Q: A serine on one of the target's helices offers hydrogen bonds right beside a hydrophobic leucine. It belongs to a bacterial DUF211 domain-containing protein, and the binder is a nanobody.

The target sequence is: MESVKRVVLDVLKPHQPNALEFSKAIAEVGNDYRVKLTVVEVDENTETLQIEIIGSSIDFEAVQATITSLGGSLHSIDEVEVLSEEDTE

The starting nanobody is: EVQLVESGGGVVQPGGSLRLSCAASGFTFSKYYMSWVRQAPGKGPEWVSSIGGGRGYTMYADSVKGRFTISRDNSKNTLYLQMNSLRPEDTALYYCAKDFPADGEFDRSSQGTLVTVSS

Backbone model:
Amino acid sequence: MESVKRVVLDVLKPHQPNALEFSKAIAEVGNDYRVKLTVVEVDENTETLQIEIIGSSIDFEAVQATITSLGGSLHSIDEVEVLSEEDTE
Amino acid sequence: EVQLVESGGGVVQPGGSLRLSCAASGFTFSKYYMSWVRQAPGKGPEWVSSIGGGRGYTMYADSVKGRFTISRDNSKNTLYLQMNSLRPEDTALYYCAKDFPADGEFDRSSQGTLVTVSS
């Protein structure tokens, strides 16, 4: 069974919610997510972000829904780390 | 076809409490941030509070922190706002919205519920 351990996302966000609130909201999607948000560029209306998420099994669809629900836009998936493991259930 | 119906508004004295409800349908309620927005007579809309789907991360405007509590019941597709220690400045039409109102975009798809705080 494959699980996503790490993703790096290129995200465009509006100025609100701020970067701290945005990071916390993404981290709360999972029980064990570690989120690092880097502001790459700030424009008049938006901020371009690189978001790294590390977790034991990242629910990408939930992360994407959260980003969209906060007004953000996922532009690309820049890095992905997946583990192929023996059945652990 | 997102549908949102607010209730629980009314007239209350300063220092009083009200609990607002928002019944939601037409989308997977539990996945999305939900927000309360208010609009005072003659003023523009003002974001009040938001709550996340899964674990329920909450955010509040500074003006309501410590007095208002947002909550949700995903099994009933219902969003709530408990308003305590109400002040005349809280008088407004309150409505709920799907998602956080990014960049001040306040699209109202519902009638809202009127809260009047006056002595």

How do they meet?

A: All structures and binding effects here are computed, and none is measured. Numbering runs sequentially along each chain, with no antibody scheme.

That serine, S69, hydrogen-bonds with the binder's Y33 in CDR1 and with D99 and F100 in CDR3. The binder's R55, Y57 and M59, in and around CDR2, face the target helix carrying E21, K24, A25 and E28. Its A102 and D103 rest on target P14.

Q: Each mutant is compared with the best so far, the parent sequence. What does R55→Y do in the binder's CDR2?

A: It is strongly disfavored by the calculation. R55 lies against target E28, forms a salt bridge with it and hydrogen-bonds to target N31, whereas the mutant cannot be placed reliably. A neutral ring is probably a poor substitute for a flexible cation beside that glutamate.

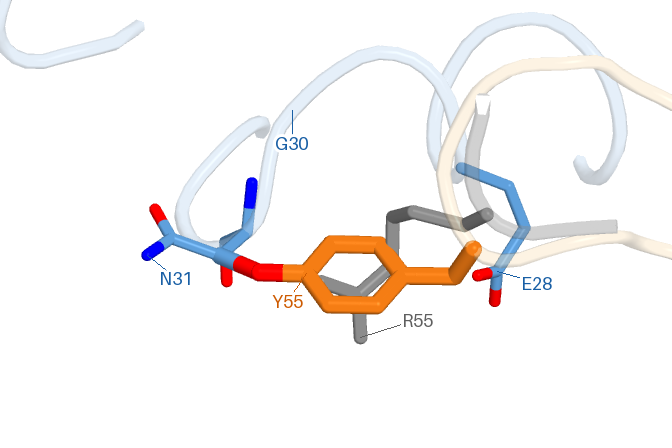
R55→Y beside target E28, G30 and N31, with the old side chain gray, the new one orange and target residues blue. The close-ups each come from a single predicted structure, whose polar contacts are dashed; the text counts only contacts that most of the models share.

Q: And Y57→D, in the same loop?

A: The modelled interface deteriorates sharply. Y57 stretches across target E21, K24, A25 and E28 and hydrogen-bonds to E21. With aspartate, no dependable arrangement emerges, plausibly because it covers little of the helix and brings negative charge near its glutamates.

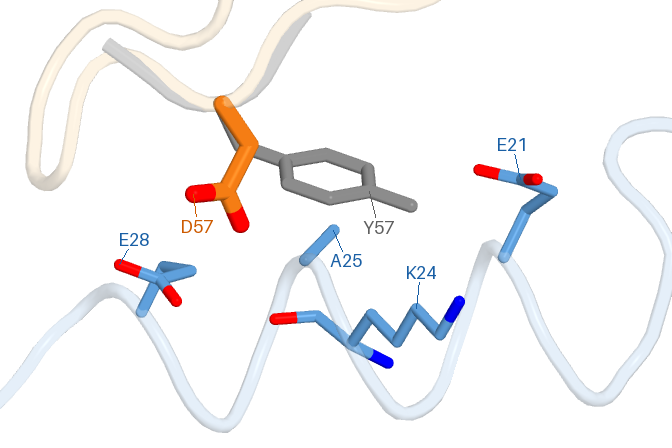
Y57→D, overlaid on the parent's pose, with target E21, K24, A25 and E28.

Q: What about D99→L in CDR3?

A: That mutant is far inferior by the score. D99 touches target S69 and hydrogen-bonds to it, while the leucine version has no trustworthy placement. This spot may need a short or charged side chain.

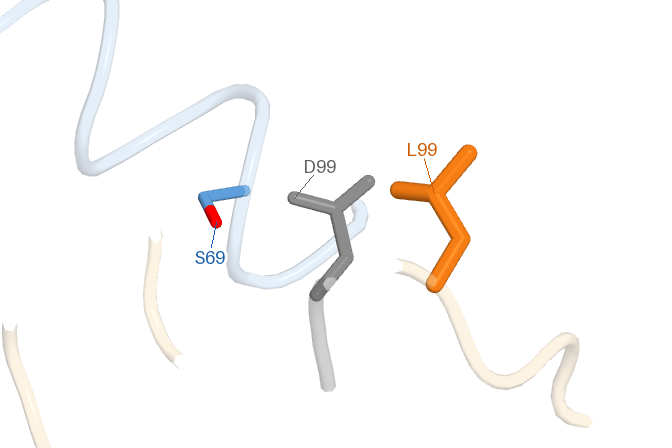
D99→L, overlaid on the parent's pose, with target S69.

Q: Next door, how does F100→H fare?

A: The calculation disfavors it heavily. F100 nestles against target Q16, P17 and L70, and its backbone hydrogen-bonds with that of S69. Histidine leaves the docking uncertain, which suggests that a smaller, polar ring suits the proline and leucine poorly.

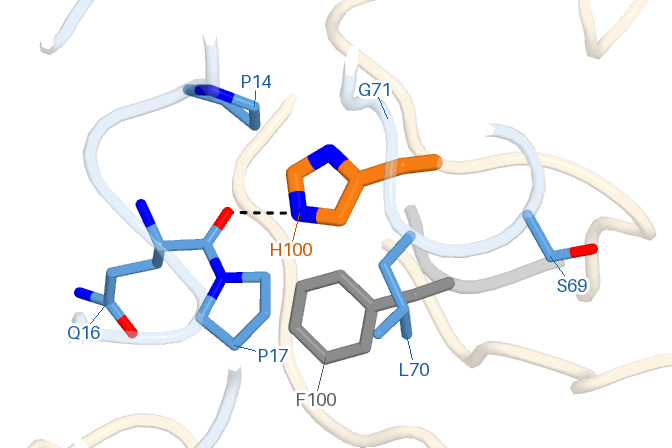
F100→H among target Q16, P17, S69 and L70.

Q: What happens with Y57→M?

A: It is much inferior by the score. The tyrosine's contacts from target E21 to E28 give way to an ill-defined complex. Methionine has neither a flat ring nor a hydroxyl, so hydrophobicity alone seems insufficient.

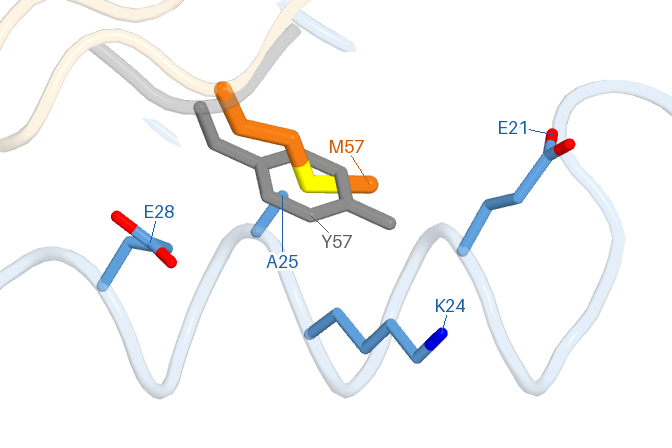
Y57→M with target E21, K24, A25 and E28.

Q: And Y57→H?

A: The modelled interface deteriorates greatly here too, with no convincing orientation. Histidine is aromatic and can hydrogen-bond, but may be too short to cover the helix and reach target E21 as tyrosine does.

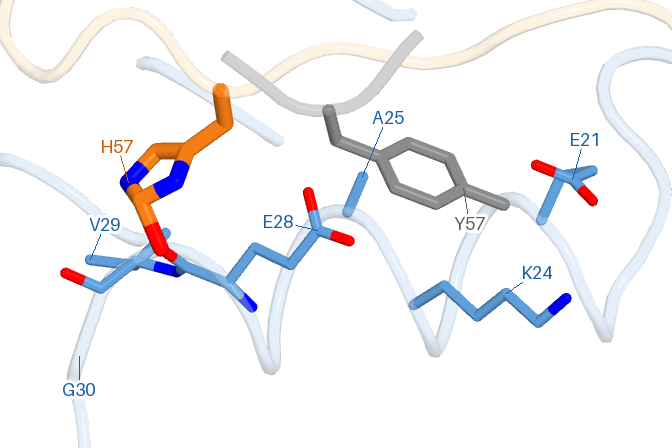
Y57→H beside target E21, K24, A25 and E28.

Q: How does D99→Q compare?

A: It is strongly disfavored by the calculation. The aspartate's contact with target S69 is exchanged for an unreliable placement. Since polar glutamine fares as badly as leucine, aspartate's compactness or charge probably matters more than polarity alone.

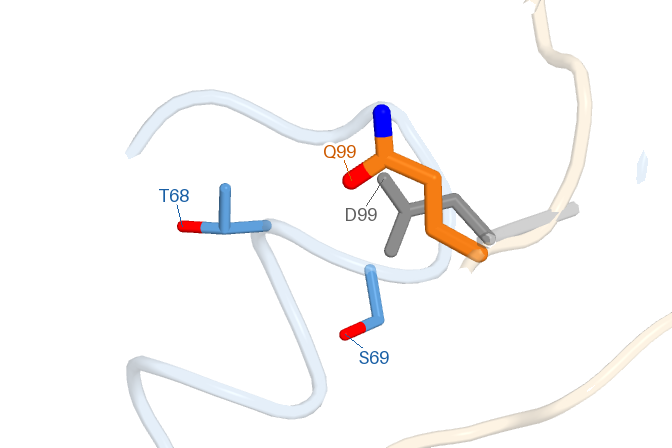
D99→Q near target T68 and S69.

Q: Further along CDR3, what does D103→N do?

A: The modelled interface improves, and this mutant becomes the parent sequence. D103 rests on target P14, whereas N103 only grazes P14 and N45. Elsewhere, binder R55 gains a hydrogen bond to the backbone of target E28. Removing a negative charge may help against an acidic target, though the local contacts do not explain the gain.

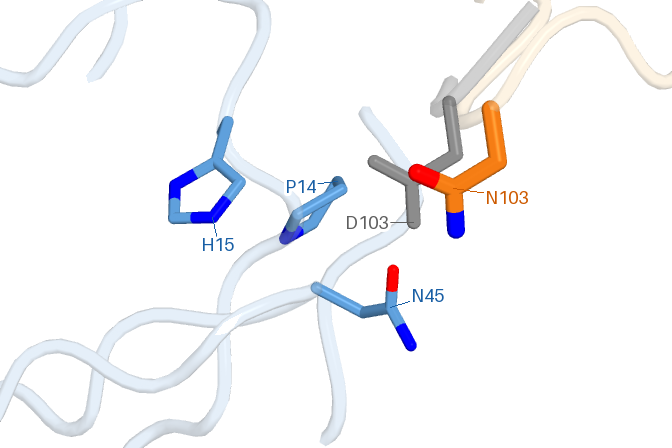
D103→N with target P14, H15 and N45.

Q: What about Y33→F in CDR1?

A: It is superior by the score and joins N103 in the parent sequence. The ring still lies on target A25 and L70, and the backbone hydrogen bond to S69 remains, but packing shifts from S69 to T66. This largely nonpolar patch may prefer a side chain without a hydroxyl.

Other shifts could contribute. Binder K31 gains a salt bridge with target E61, and binder Y32 meets target A65. Binder R55 now bonds to the target's E28 backbone through its own backbone and stops packing against target N31. Binder D99 loses its hydrogen bond to S69, so that bond alone is unlikely to explain the preference for aspartate.

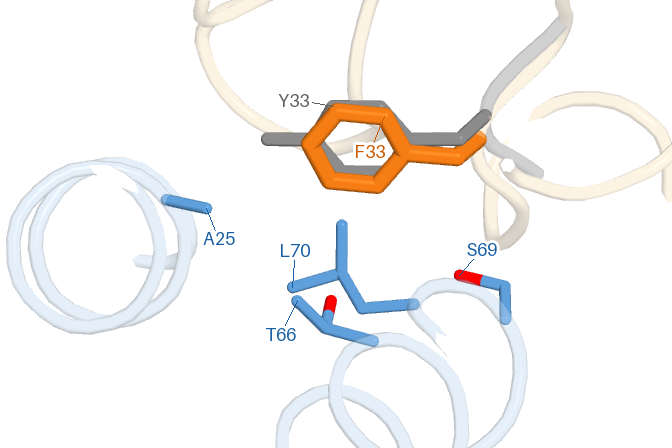
Y33→F among target A25, T66, S69 and L70.

Q: On that parent, how does F100→D do?

A: It is far inferior by the score. Phenylalanine covers target P17 and L70, while the aspartate mutant finds no clear seat. Burying a charge there is likely costly and, as with histidine, the nonpolar ring is gone.

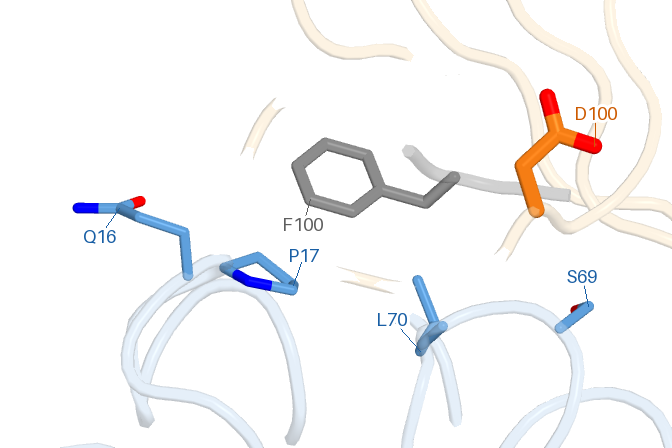
F100→D, overlaid on the parent's pose, with target Q16, P17, S69 and L70.

Q: What comes of Y57→E?

A: The modelled interface deteriorates severely, leaving the new contacts uncertain. Glutamate reaches further than aspartate, but it still removes the ring from the helix and presumably repels target E21 and E28.

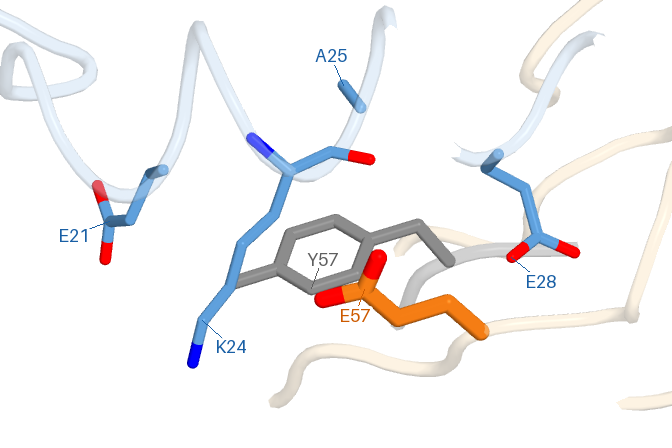
Y57→E with target E21, K24, A25 and E28.

Q: And Y57→D, now that the binder has F33 and N103?

A: Again the calculation strongly disfavors it. No credible complex takes the place of the tyrosine's packing and its bond to target E21, so the replacements elsewhere evidently do not compensate.

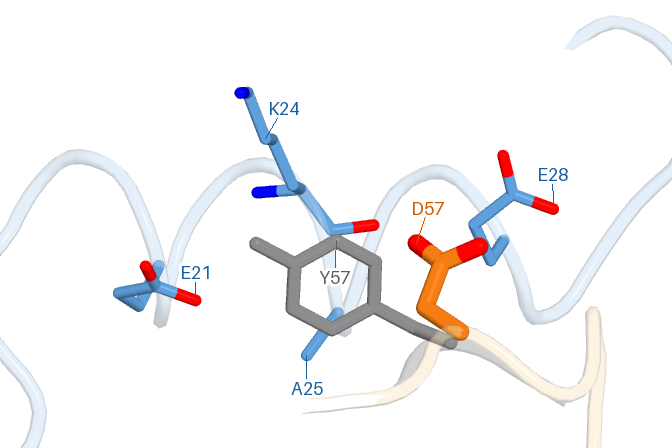
Y57→D, overlaid on the current parent's pose, with target E21, K24, A25 and E28.

Q: What does K31→R do in the binder's CDR1?

A: It is favored by the calculation and enters the parent sequence. Lysine forms a salt bridge with target E61. Arginine keeps it, also pairs with target D59 and leans on A62. Its broad guanidinium group seems better able to span the neighboring carboxylates.

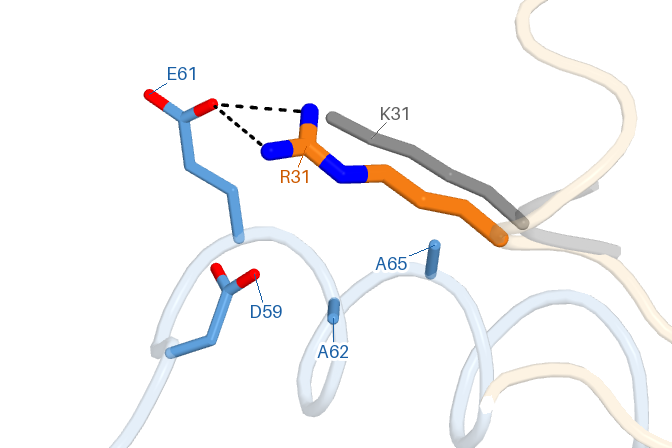
K31→R beside target D59, E61, A62 and A65.

Q: How about R55→S?

A: This mutant is much inferior by the score. Arginine has a salt bridge and a backbone hydrogen bond with target E28, lies against E28 and G30, and hydrogen-bonds to target N31. Serine keeps no consistent contact. Binder R31 picks up target A65 and binder D99 regains its bond to S69, but these apparently cannot offset the lost reach and charge.

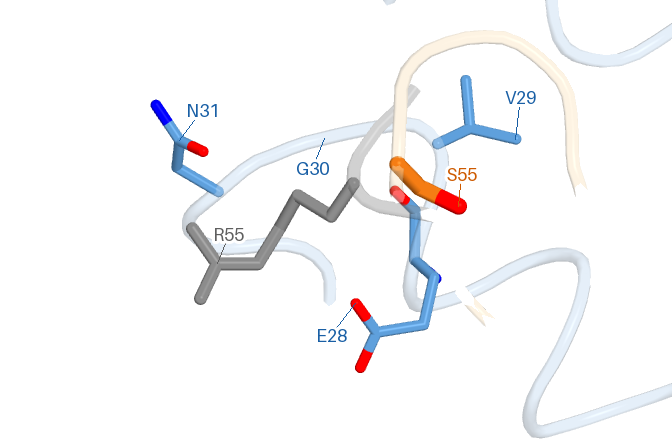
R55→S with target E28, V29, G30 and N31.

Q: And F33→V?

A: The score is essentially unchanged, and the parent sequence retains F33. Valine keeps target L70 and the backbone hydrogen bond to S69, trading A25 and T66 for packing on S69.

Elsewhere, binder Y57 gains a backbone hydrogen bond to target E28, binder D99 bonds to S69, and binder F100 touches target Q16. Meanwhile binder Y32 leaves S69 and binder R55 loses its salt bridge. These shifts may cancel, so a smaller hydrophobic residue appears tolerable.

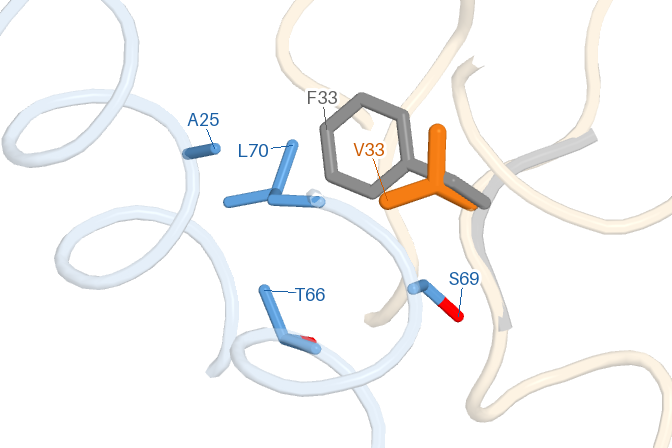
F33→V among target A25, T66, S69 and L70.

Q: What is the effect of G53→A in CDR2?

A: The modelled interface deteriorates sharply. Glycine only brushes target E28, and alanine is scarcely in contact with E28, V29 and T66. However, binder F33 swaps its backbone hydrogen bond to target S69 for packing, binder Y32 loses S69, and binder R55 loses its salt bridge with E28. The added methyl may alter the loop's shape or seating and disturb its neighbors.

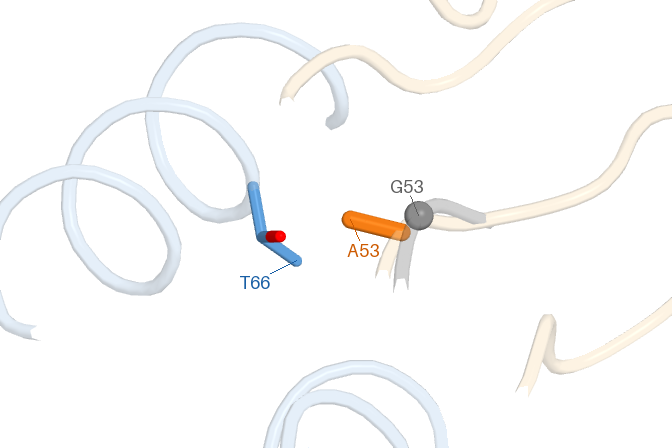
G53→A near target T66.

Q: How does M59→K fare, at the end of CDR2?

A: It is heavily disfavored by the calculation. Methionine rests against target E21, and although lysine might pair with that glutamate, the mutant has no reliable docking. The contacts do not reveal why, but nonpolar packing may matter more here than opposite charge.

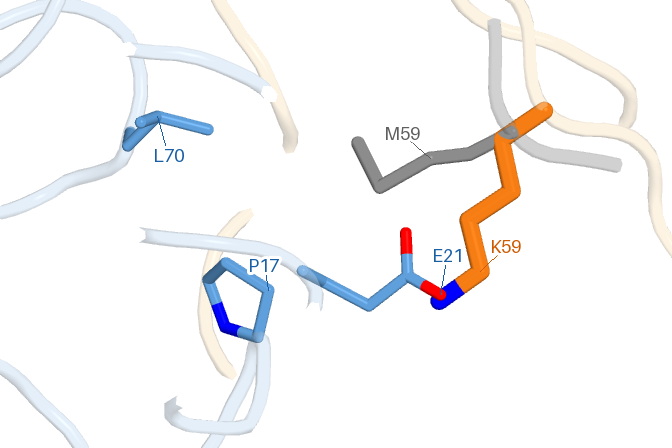
M59→K with target P17, E21 and L70.

Q: What about R31→G?

A: By the score, it is far inferior. The salt bridges with target D59 and E61 and the contact with A62 vanish, and glycine merely skims A65 and T66. This fits an acidic patch that rewards a long, positive side chain.

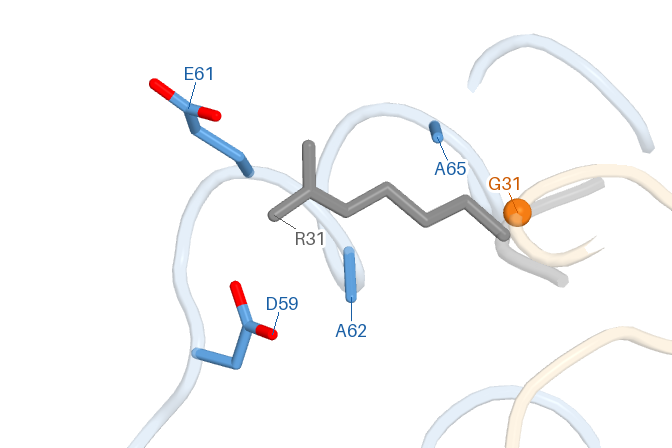
R31→G beside target D59, E61, A62 and A65.

Q: Which sequence ranks highest overall?

A: The one carrying D103→N, Y33→F and K31→R. It is far superior to the start by the score, although its interface is predicted with only moderate confidence.

Its sequence is: EVQLVESGGGVVQPGGSLRLSCAASGFTFSRYFMSWVRQAPGKGPEWVSSIGGGRGYTMYADSVKGRFTISRDNSKNTLYLQMNSLRPEDTALYYCAKDFPANGEFDRSSQGTLVTVSS

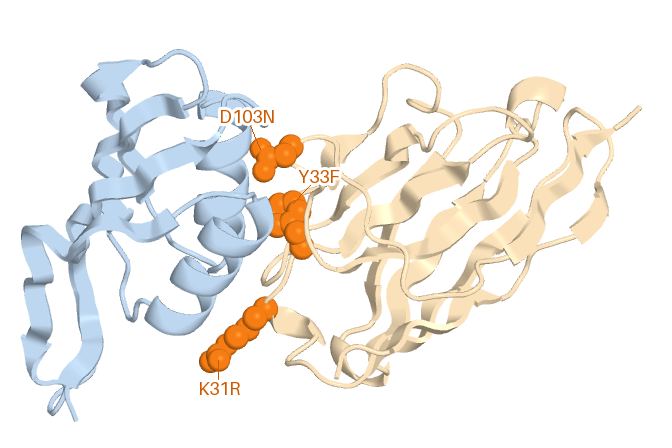
The whole final complex, with the target pale blue, the binder pale orange and the side chains that differ from the start as orange spheres.

Q: So what does this target want from a binder?

A: The predictions favor hydrophobic and aromatic contacts flanked by arginines. Binder Y57 covers the helix from target E21 to E28, apparently needing its large ring and perhaps its hydroxyl. Binder F100 supplies a nonpolar ring for target P17 and L70, while position 33 takes phenylalanine or, about equally, valine. Both positions make backbone hydrogen bonds with target S69. On the flanks, binder R31 pairs with target D59 and E61, and binder R55 with target E28.

In the rest of the binder, the calculation prefers glycine at 53, methionine at 59, aspartate at 99 and neutral asparagine at 103. It disfavors acids, methionine or histidine at 57, polar residues at 100, leucine or glutamine at 99, lysine at 59, even a methyl at 53, and the loss of either arginine.